A binder for this site on the DNA replication/recombination mediator RecO N-terminal domain-containing protein, from a Flavobacteriales bacterium, faced a problem of mixed chemistry. Isoleucine, leucine and phenylalanine side chains lay among lysines and acidic residues, on a surface built from helices, strands and loops. The greasy groups offered something to bury, but covering them meant coming close to charges that needed either water or a partner.

The target sequence, possibly one domain of the full protein, was: MFTTTSGIVLKTYPFRDNKIIAKVYTEQCGLMSFIIQKNKSQSILSELLTIAEITYKNSASQSLTYIKEARVEYVYKSLTTNGDKIQSAIVLCEILNKCVNETNKKLYDFIIKSFIFLDRVKAVPNGFNNFFLLRFCDIIGIKPLKDNVDNVENMVLNMTEGCFTKNNPSEKNKFLVPRKESSEIYKLSLLNFSNLSNYTMDRHLEFRVFNYLISYVSLHVADLTNLKSVKIFKELVN

The starting design, a 78-residue minibinder, was: RKKRKLTPEEYVLYLRVLMKVMYSPPNEEIDEIEAKLPPKEYAKKLIERLEEHAEKNPEDAEGAEIAIEWLKDNFDID

Structure prediction before any mutation:
């Protein structure tokens, strides 16, 4: 029987006989690998980050799935023609490639909303990637917890415990995020898409916060310590 | 001083081709190996792949040339 799902293309590989394998995070079935032939319908899946409706024949015994047809569900306006948007998309795409697998409708909806937001904004909000990471953590159940007994200004994020804790001057624990970065992480955790554009952060602080959030996700979800995009873009920040 | 500023148009061309090459690796095994390389060594592999990409995809040749030049300058690659 044929099944139809929405999905977003996260990676492609060449395959024998002028075919492509597209790795697609789908709404209904999580991460799937589709074999793409060069025809009008299927060729849209050869483009990274394409948001498409995909019709395929279900085969329970196969890890690779041939498709009947695909159609674009969302046409990007400026995502691929604005350098800052492309750079953010590259980083987010790599994070997703390492972190997503199982079906999660809330996560799928957030991913789609995030790329549509990125496409539609006039300028990429300062801290957008950090916002994305924190909301990702929230959705999968590892959002840093705050004990409401202490003043936020005196707290630091303990990455292994997944919570904000009292700042200890003898800071020898490498899993404690310094106070300045911890404060920004807490502020980011309170944002939503409607107020994110009003948020500002120094560019160097933004990168330091990003590295701490990468470490946090690496401790709890998947190893992100060797992101290829970060290796290439790190020199641009500094 | 080898650094030049890319125009917004050049920046877009560079990033689009770079994204294609980074997210269309030859296979999953090579993709994982490259993730473990030091930054300069990964940049060298990207330069090789950009050269191959440009040969097979003439429409991306300008973006690939920009990306190669930028990678060489930023990572001190001859």
């Amino acid at each position: 029987m044929f099944t139809t799902t929405s999905g977003i293309v996260l990676k492609t590989y060449p395959f024998r006989d002028n075919k492509i394998i597209a790795k697609v995070y789908t709404e209904q079935c999580g991460l799937m690998s589709f074999i793409i032939q060069k025809n009008k319908s299927q060729s849209i899946l050869s483009e990274l980050l394409t948001i498409a409706e995909i019709t395929y024949k279900n085969s329970a015994s196969q890890s690779l799935t041939y498709i009947k047809e695909a159609r674009v569900e969302y046409v990007y306006k400026s995502l691929t023609t604005n350098g800052d948007k492309i750079q953010s998309a590259i980083v987010l795409c790599e994070i997703l490639n390492k972190c997503v697998n199982e079906t999660n409708k809330k996560l799928y909806d957030f991913i789609i909303k995030s790329f549509i937001f990125l496409d539609r904004v006039k300028a990429v909000p300062n801290g957008f990637n950090n916002f994305f990471l924190l909301r990702f953590c929230d959705i999968i159940g590892i959002k840093p917890l705050k004990d409401n007994v202490d003043n936020v200004e005196n707290m630091v994020l303990n990455m292994t415990e997944g919570c904000f804790t009292k700042n200890n001057p003898s800071e020898k624990n490498k899993f404690l995020v310094p106070r300045k970065e911890s404060s920004e992480i807490y502020k980011l955790s309170l944002l939503n898409f409607s107020n994110l554009s009003n948020y500002t952060m120094d560019r160097h602080l933004e990168f330091r916060v990003f590295n701490y959030l990468i470490s946090y996700v690496s401790l709890h979800v998947a190893d992100l310590t060797n992101l290829k995009s970060v290796k290439i873009f790190k020199e641009l920040v500094n | 001083r080898k650094k030049r500023k890319l125009t917004p148009e050049e920046y877009v061309l560079y990033l689009r081709v770079l994204m294609k090459v980074m997210y269309s690796p030859p296979n999953e095994e090579i993709d994982e190996i490259e993730a473990k390389l030091p930054p300069k060594e990964y940049a060298k592999k990207l330069i090789e792949r950009l050269e191959e990409h440009a040969e097979k995809n003439p429409e991306d040749a300008e973006g690939a040339e920009i990306a190669i030049e930028w990678l060489k300058d930023n990572f001190d690659i001859d």

All structures and effects on binding described here were computed, and none was measured at the bench.

In the starting model, the binder's first helix ran across the target's Gly83, Ile86, Ile90 and Phe233 and ended at the target strand carrying Lys11, Thr12 and Tyr13. The second helix brought acidic side chains up to target lysines, while the third and fourth gathered around the target's Ile232. Each new design was made from the best design so far and compared with it.

The swap of Met22 to Asp, in the binder's first helix, was predicted to be damaging. Methionine had rested against the target's Ile90, Lys228 and Ser229, whereas aspartate only grazed Lys11 and Lys228. The binder's Glu34 gained a salt bridge to Lys228, but its Arg16 left the target's Thr80, and its Tyr23 lost a hydrogen bond to the backbone of Glu94. A short, charged side chain probably could not fill the partly nonpolar space that methionine had occupied, even with lysines nearby. Met22 stayed.

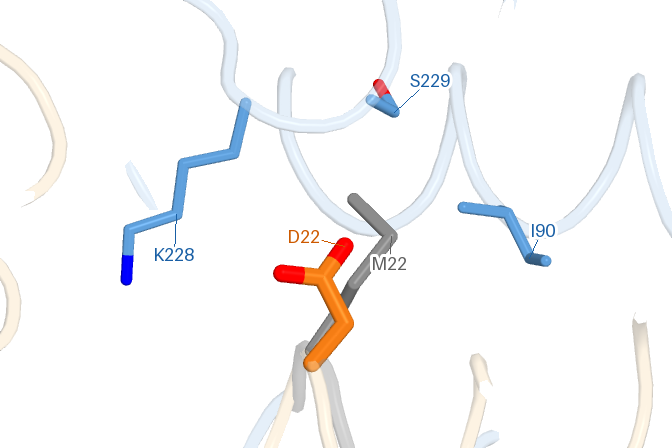
Met22 to Asp is shown beside the target's Ile90, Lys228 and Ser229, with the old side chain in gray, the new one in orange and target residues in blue. In every panel, a dashed line is a polar contact in that particular model; the description keeps to bonds found in a majority of the models.

Changing Leu15 to Phe, earlier in the same helix, was also predicted to be damaging. The ring kept leucine's contacts with the target's Gly83, Ile86 and Phe233 and extended to Gln87 and Leu236, and the binder's Tyr14 reached Phe233 too. However, the binder's Tyr11 lost both its contact with Gly83 and its hydrogen bond to Gln87, and Arg16 came off Thr80. The larger side chain may have crowded the helix out of its seat, gaining surface at its neighbors' expense. Leucine was retained.

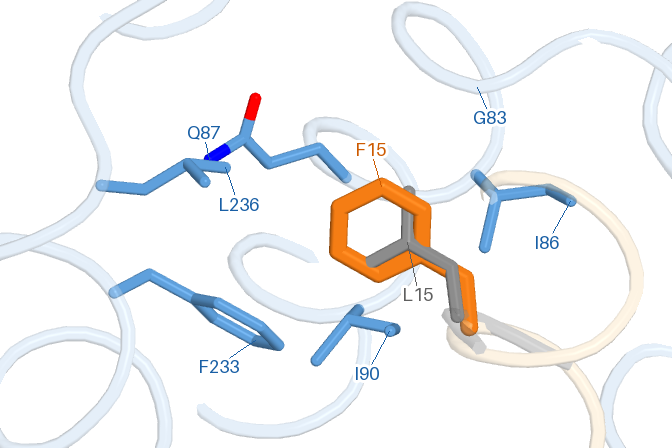
Leu15 to Phe is shown among the target's Gly83, Ile86, Gln87, Ile90, Phe233 and Leu236.

A design combining Glu28 to Leu in the second helix with Lys45 to Arg in the third was predicted to be advantageous. Glutamate had lain against the target's Tyr13 and formed a salt bridge with the target's Lys23. Leucine gave up the bridge and kept the contact with the ring, a reasonable partner for a nonpolar side chain. Position 45 had no lasting contact with the target as either residue. Elsewhere, the binder's Tyr11 reached Leu236 and its Arg16 left Thr80. The gain could not be assigned to either swap, and both were carried forward in what became the best design so far.

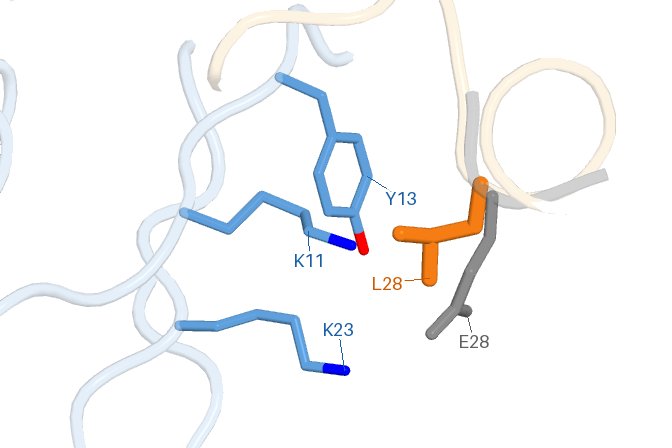
Glu28 to Leu is shown with the target's Lys11, Tyr13 and Lys23.

The prediction for Tyr11 to Arg, near the start of the binder's first helix, was that it would be advantageous. Tyrosine had touched the target's Gly83 and Leu236 and hydrogen-bonded to Gln87. Arginine let go of Leu236, preserved the other interactions and added a salt bridge to the target's Asp84, while the binder's Trp70 settled against Ile232. The likely benefit was that a long side chain with a positive tip could pair with the aspartate and still donate a hydrogen bond to the glutamine. Arg11 joined the best design so far.

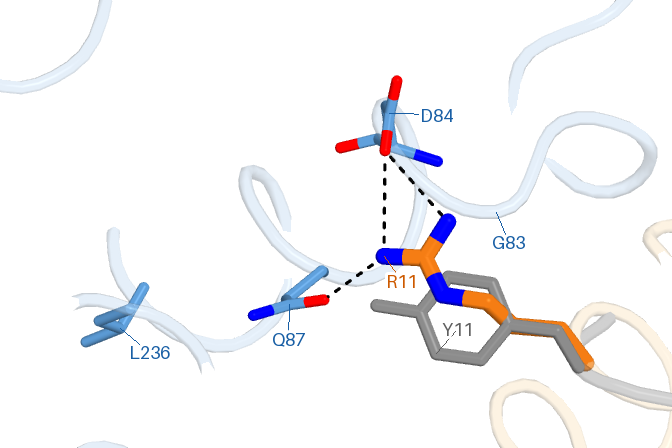
Tyr11 to Arg is shown with the target's Gly83, Asp84, Gln87 and Leu236.

In the fourth helix, Leu71 to Met was predicted to be tolerated. Leucine had leaned on the target's Ile232, but methionine found no regular partner, and the binder's Trp70 also lost Ile232. New contacts from the binder's Tyr14 to Leu236 and from its Phe75 to Glu235 may have compensated. With no net gain, the swap was not adopted.

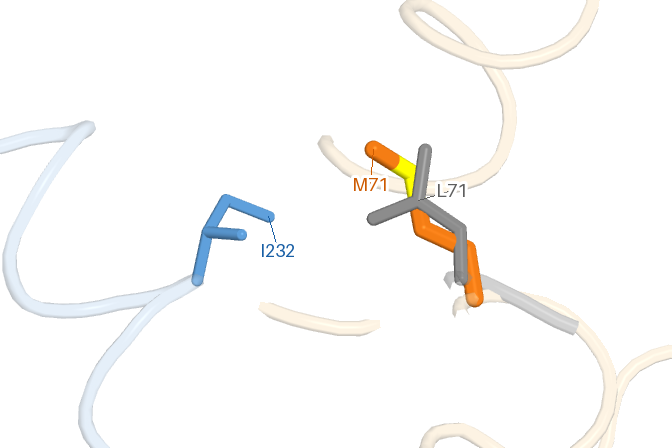
Leu71 to Met is shown near the target's Ile232.

Lys36 to His, at the end of the binder's second helix, left predicted binding about the same. Lysine had only brushed the target's Lys231, and histidine was similarly marginal against Asn226 and Lys231. The binder's Pro25 picked up Tyr13, and its Asp31 gained a backbone hydrogen bond with Lys228. Removing a positive charge beside a target lysine might have been expected to help, but this position seemed too peripheral to matter. Lys36 remained.

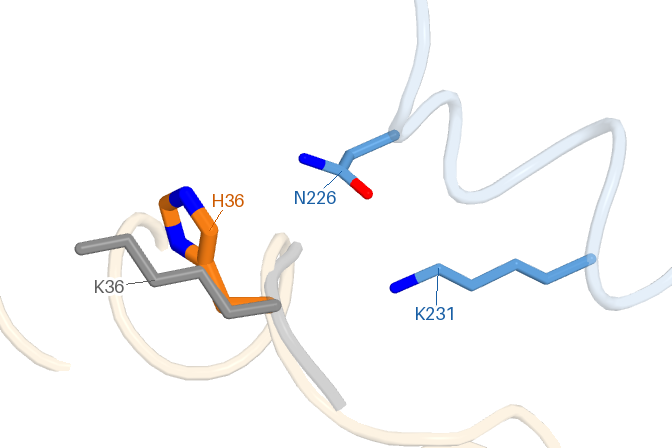
Lys36 to His is shown with the target's Asn226 and Lys231.

Replacing Pro25 with Thr, in the loop after the first helix, was predicted to be tolerated. Proline had sat against the target's Lys11, while threonine made only glancing contact with the stretch from Lys11 to Pro14 and with Lys228. The binder's Glu34 gained a salt bridge to Lys228 and a backbone hydrogen bond with Lys231. The loop apparently did not depend on proline's rigidity, but threonine offered no advantage and was dropped.

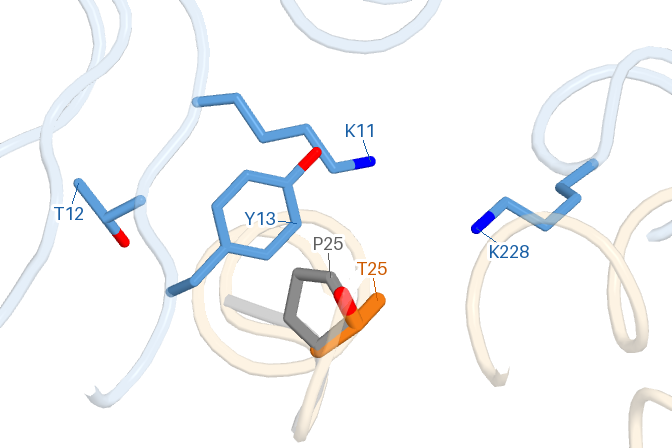
Pro25 to Thr is shown with the target's Lys11, Thr12, Tyr13 and Lys228.

Enlarging Phe75 to Trp in the fourth helix made no appreciable difference to the prediction. Either ring lay against the target's Ile232, and the bigger one found no additional partner. The binder's Trp70 lost its own contact with Ile232, while Arg16 regained Thr80. Extra aromatic surface seemed to have little to cover here, so Phe75 was kept.

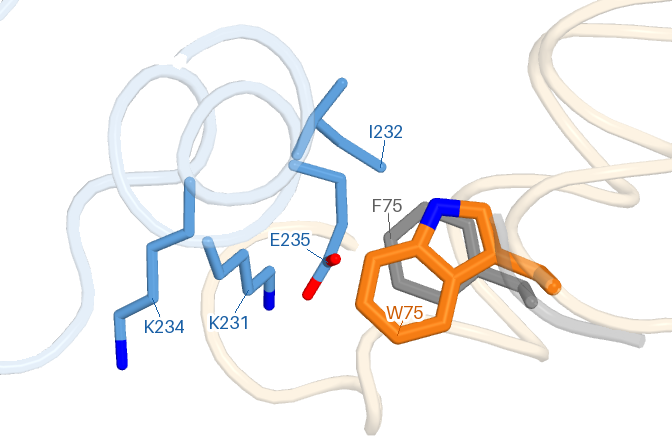
Phe75 to Trp is shown with the target's Lys231, Ile232, Lys234 and Glu235.

The paired swaps Val12 to Ser and Phe75 to Leu were predicted to be tolerated. In the binder's first helix, valine had fitted against the target's Thr81 and Asn82, and serine exchanged that packing for a hydrogen bond to the backbone of Thr81. Leucine at position 75 only skimmed Lys231 and Ile232, and the binder's Arg16 again touched Thr80. Either both swaps were mild or their effects offset each other. Neither was carried forward.

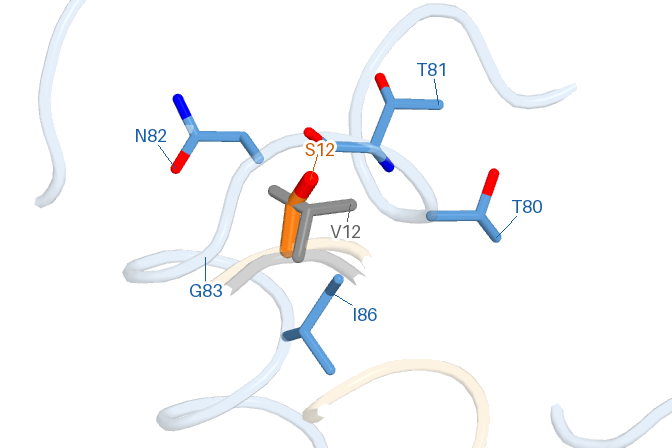
Val12 to Ser is shown with the target's Thr80, Thr81, Asn82, Gly83 and Ile86.

At the end of the binder's first helix, Tyr23 to Leu was predicted to be advantageous. Tyrosine had contacted the target's Leu48, Ile90, Cys93 and Glu94 and hydrogen-bonded to the backbone of Ile90 and Glu94. Leucine kept only Leu48 and Cys93, along with the backbone-to-backbone hydrogen bond to the target's Thr12, and the binder's Met22 lost Ile90. These losses did not explain the gain. One possibility was that a compact nonpolar side chain sat more easily in the pocket and avoided the cost of taking a hydroxyl out of water. This became the best design so far.

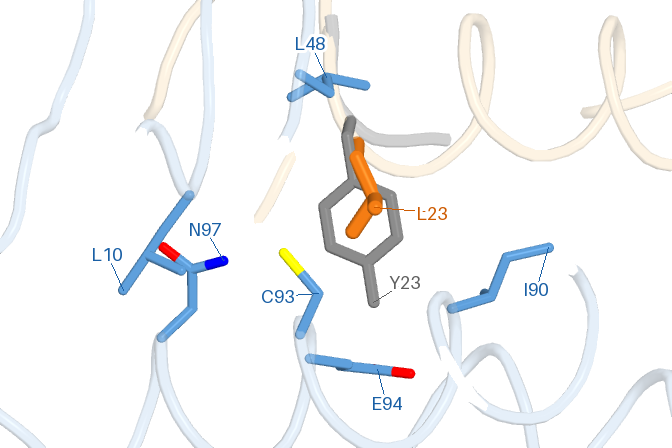
Tyr23 to Leu is shown with the target's Leu10, Leu48, Ile90, Cys93, Glu94 and Asn97.

Ile30 to Thr, in the second helix, was predicted to be neutral. Neither side chain engaged the target, which probably explained why a more polar residue was accepted. The binder's Leu23 reached Glu94, and its Glu34 bonded with Lys228 and Lys231, without an overall benefit. Ile30 stayed.

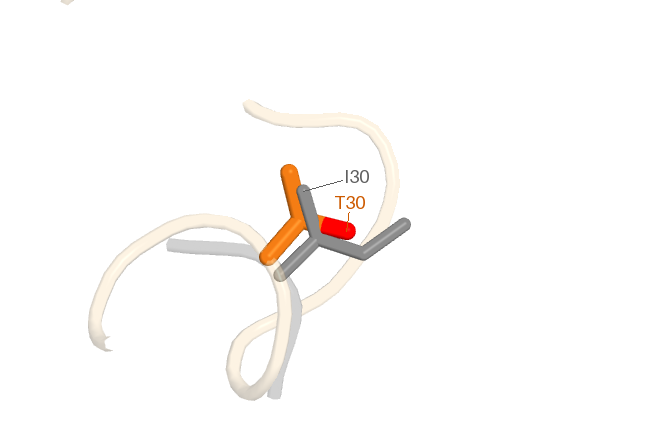
Ile30 to Thr is shown with no target residue close enough to draw.

A design with Leu28 to Glu and Ile33 to Glu, both in the second helix, was predicted to be tolerated. Like leucine, the restored Glu28 lay against the target's Tyr13, and it also formed salt bridges with the target's Lys11 and Lys23. Position 33 stayed clear of the target. The binder's Met22 regained Ile90, and its Asp31 made a backbone hydrogen bond with Lys228. Exposed salt bridges often yield little because water competes for both charges, which may have applied here. The pair was not kept.

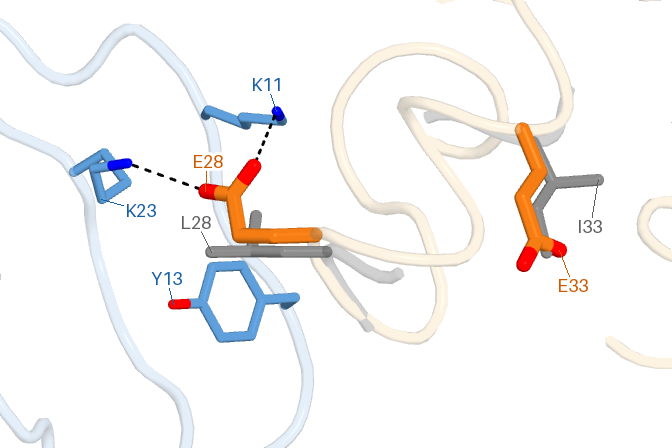
Leu28 to Glu and Ile33 to Glu are shown with the target's Lys11, Tyr13 and Lys23.

Together, Met19 to Val and Met22 to Glu in the first helix were predicted to be damaging. Met19 had spanned the target's Leu48, Leu49 and Ile90, but the shorter valine reached only Ile90. Glu22 held on to Lys228, lost Ser229 and brought its negative charge near the target's Glu94. The binder's Arg49 also ended up near the like-charged Lys228, although its Glu34 gained a salt bridge there. Lost nonpolar contact and charge repulsion were both plausible causes, and the swaps could not be separated, though the result agreed with that for aspartate at position 22. Both methionines were retained.

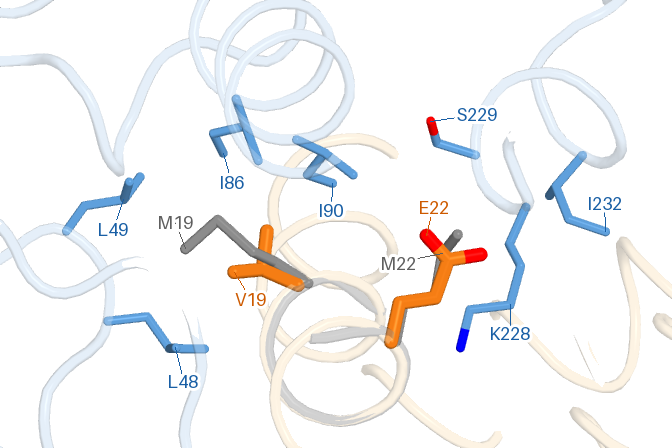
Met22 to Glu and Met19 to Val are shown with the target's Leu48, Leu49, Ile86, Ile90, Lys228, Ser229 and Ile232.

Combining Leu28 to Glu with Ile30 to Thr left the prediction essentially unchanged. This time glutamate both rested on the target's Tyr13 and hydrogen-bonded to it, Thr30 remained away from the target, and the binder's Trp70 picked up Glu235. Since Thr30 alone had been neutral, position 28 appeared to accept either leucine or glutamate, which cautioned against crediting leucine for the earlier gain made alongside Arg45. The best design so far stood.

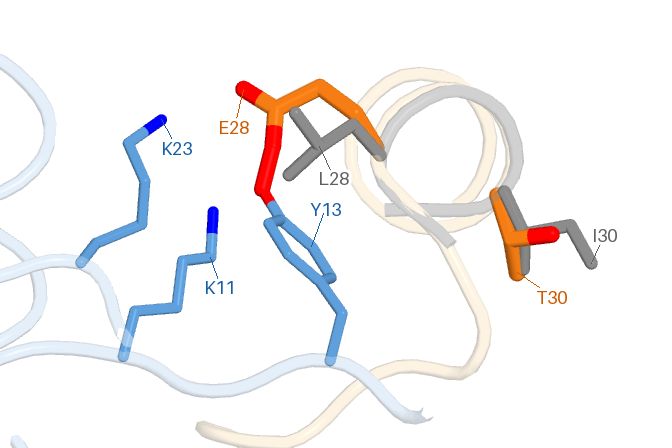
Leu28 to Glu and Ile30 to Thr are shown with the target's Lys11, Tyr13 and Lys23.

The opposing charge reversals Lys2 to Glu, in the binder's N-terminal tail, and Glu55 to Lys, in its third helix, were predicted to be tolerated. Neither position had a persistent target contact before or after, and the rest of the interface held. With the net charge also preserved, the target probably sensed little difference. These swaps were set aside.

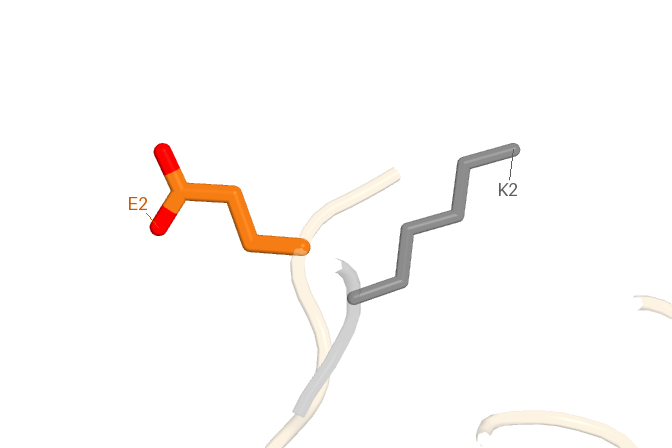
Lys2 to Glu is shown with the old binder laid onto the new pose and no target residue near enough to draw.

Pro38 to Ser, in the loop between the binder's second and third helices, was predicted to be neutral. Neither residue held a contact with the target, and the only change was that the binder's Met22 touched Ile90 again. The neighboring Leu37 and Pro39 kept their hold on the target's Lys231, suggesting that the loop could do its job without this proline. The swap was not adopted.

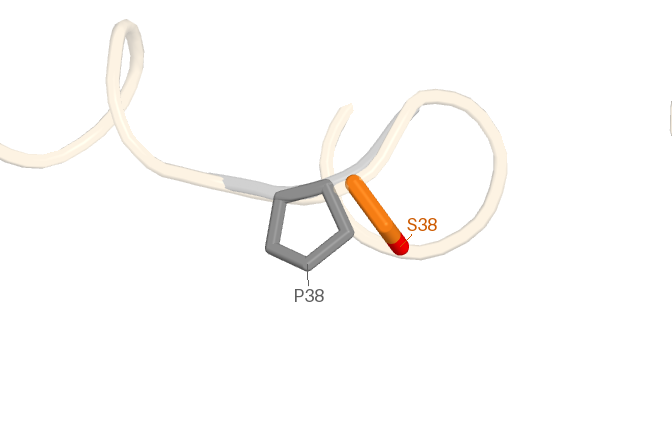
Pro38 to Ser is shown with no target residue within drawing range.

The best design overall carried Tyr11 to Arg, Tyr23 to Leu, Glu28 to Leu and Lys45 to Arg. It was predicted to be far better than the starting design, and its interface was modelled with confidence.

Its sequence was: RKKRKLTPEERVLYLRVLMKVMLSPPNLEIDEIEAKLPPKEYAKRLIERLEEHAEKNPEDAEGAEIAIEWLKDNFDID

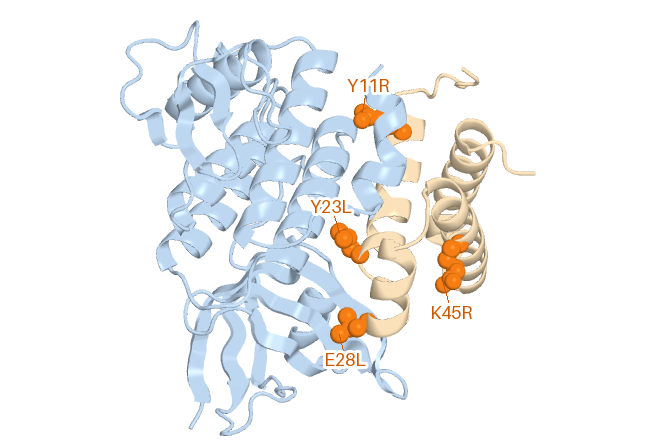
The whole final complex is shown with the target in pale blue, the binder in pale orange and the side chains that differ from the start as orange spheres.

The predictions favored a first helix with well-fitted nonpolar side chains along its contact face. Binder position 15 suited leucine against the target's Gly83, Ile86 and Phe233, with Leu18 also covering Phe233. Met19 supplied the reach to Leu48, Leu49 and Ile90, and Met22 lay along Lys228 and Ser229. Position 23 did better with leucine than tyrosine against Leu48 and Cys93, its backbone bonded to the target's Thr12 in both cases. At position 11, the models preferred arginine, which engaged the target's Asp84 and Gln87 together.

Around this core, the binder's Ser24 hydrogen-bonded to Thr12 and its Asp31 paired with the target's Lys11 and Lys228, though neither was varied. The binder's Tyr42, Leu46, Trp70, Leu71 and Phe75 made a nonpolar cover for the target's Ile232, with some latitude at positions 71 and 75. Position 28 accepted leucine or glutamate beside the target's Tyr13, and the swaps tried at 25, 30, 36 and 38 changed little. The predictions argued against a bulky ring at position 15 and an acidic residue at 22, and, less certainly, against shortening Met19. Added contacts alone were a poor guide at this site, where side chains of the right size and chemistry appeared to matter more.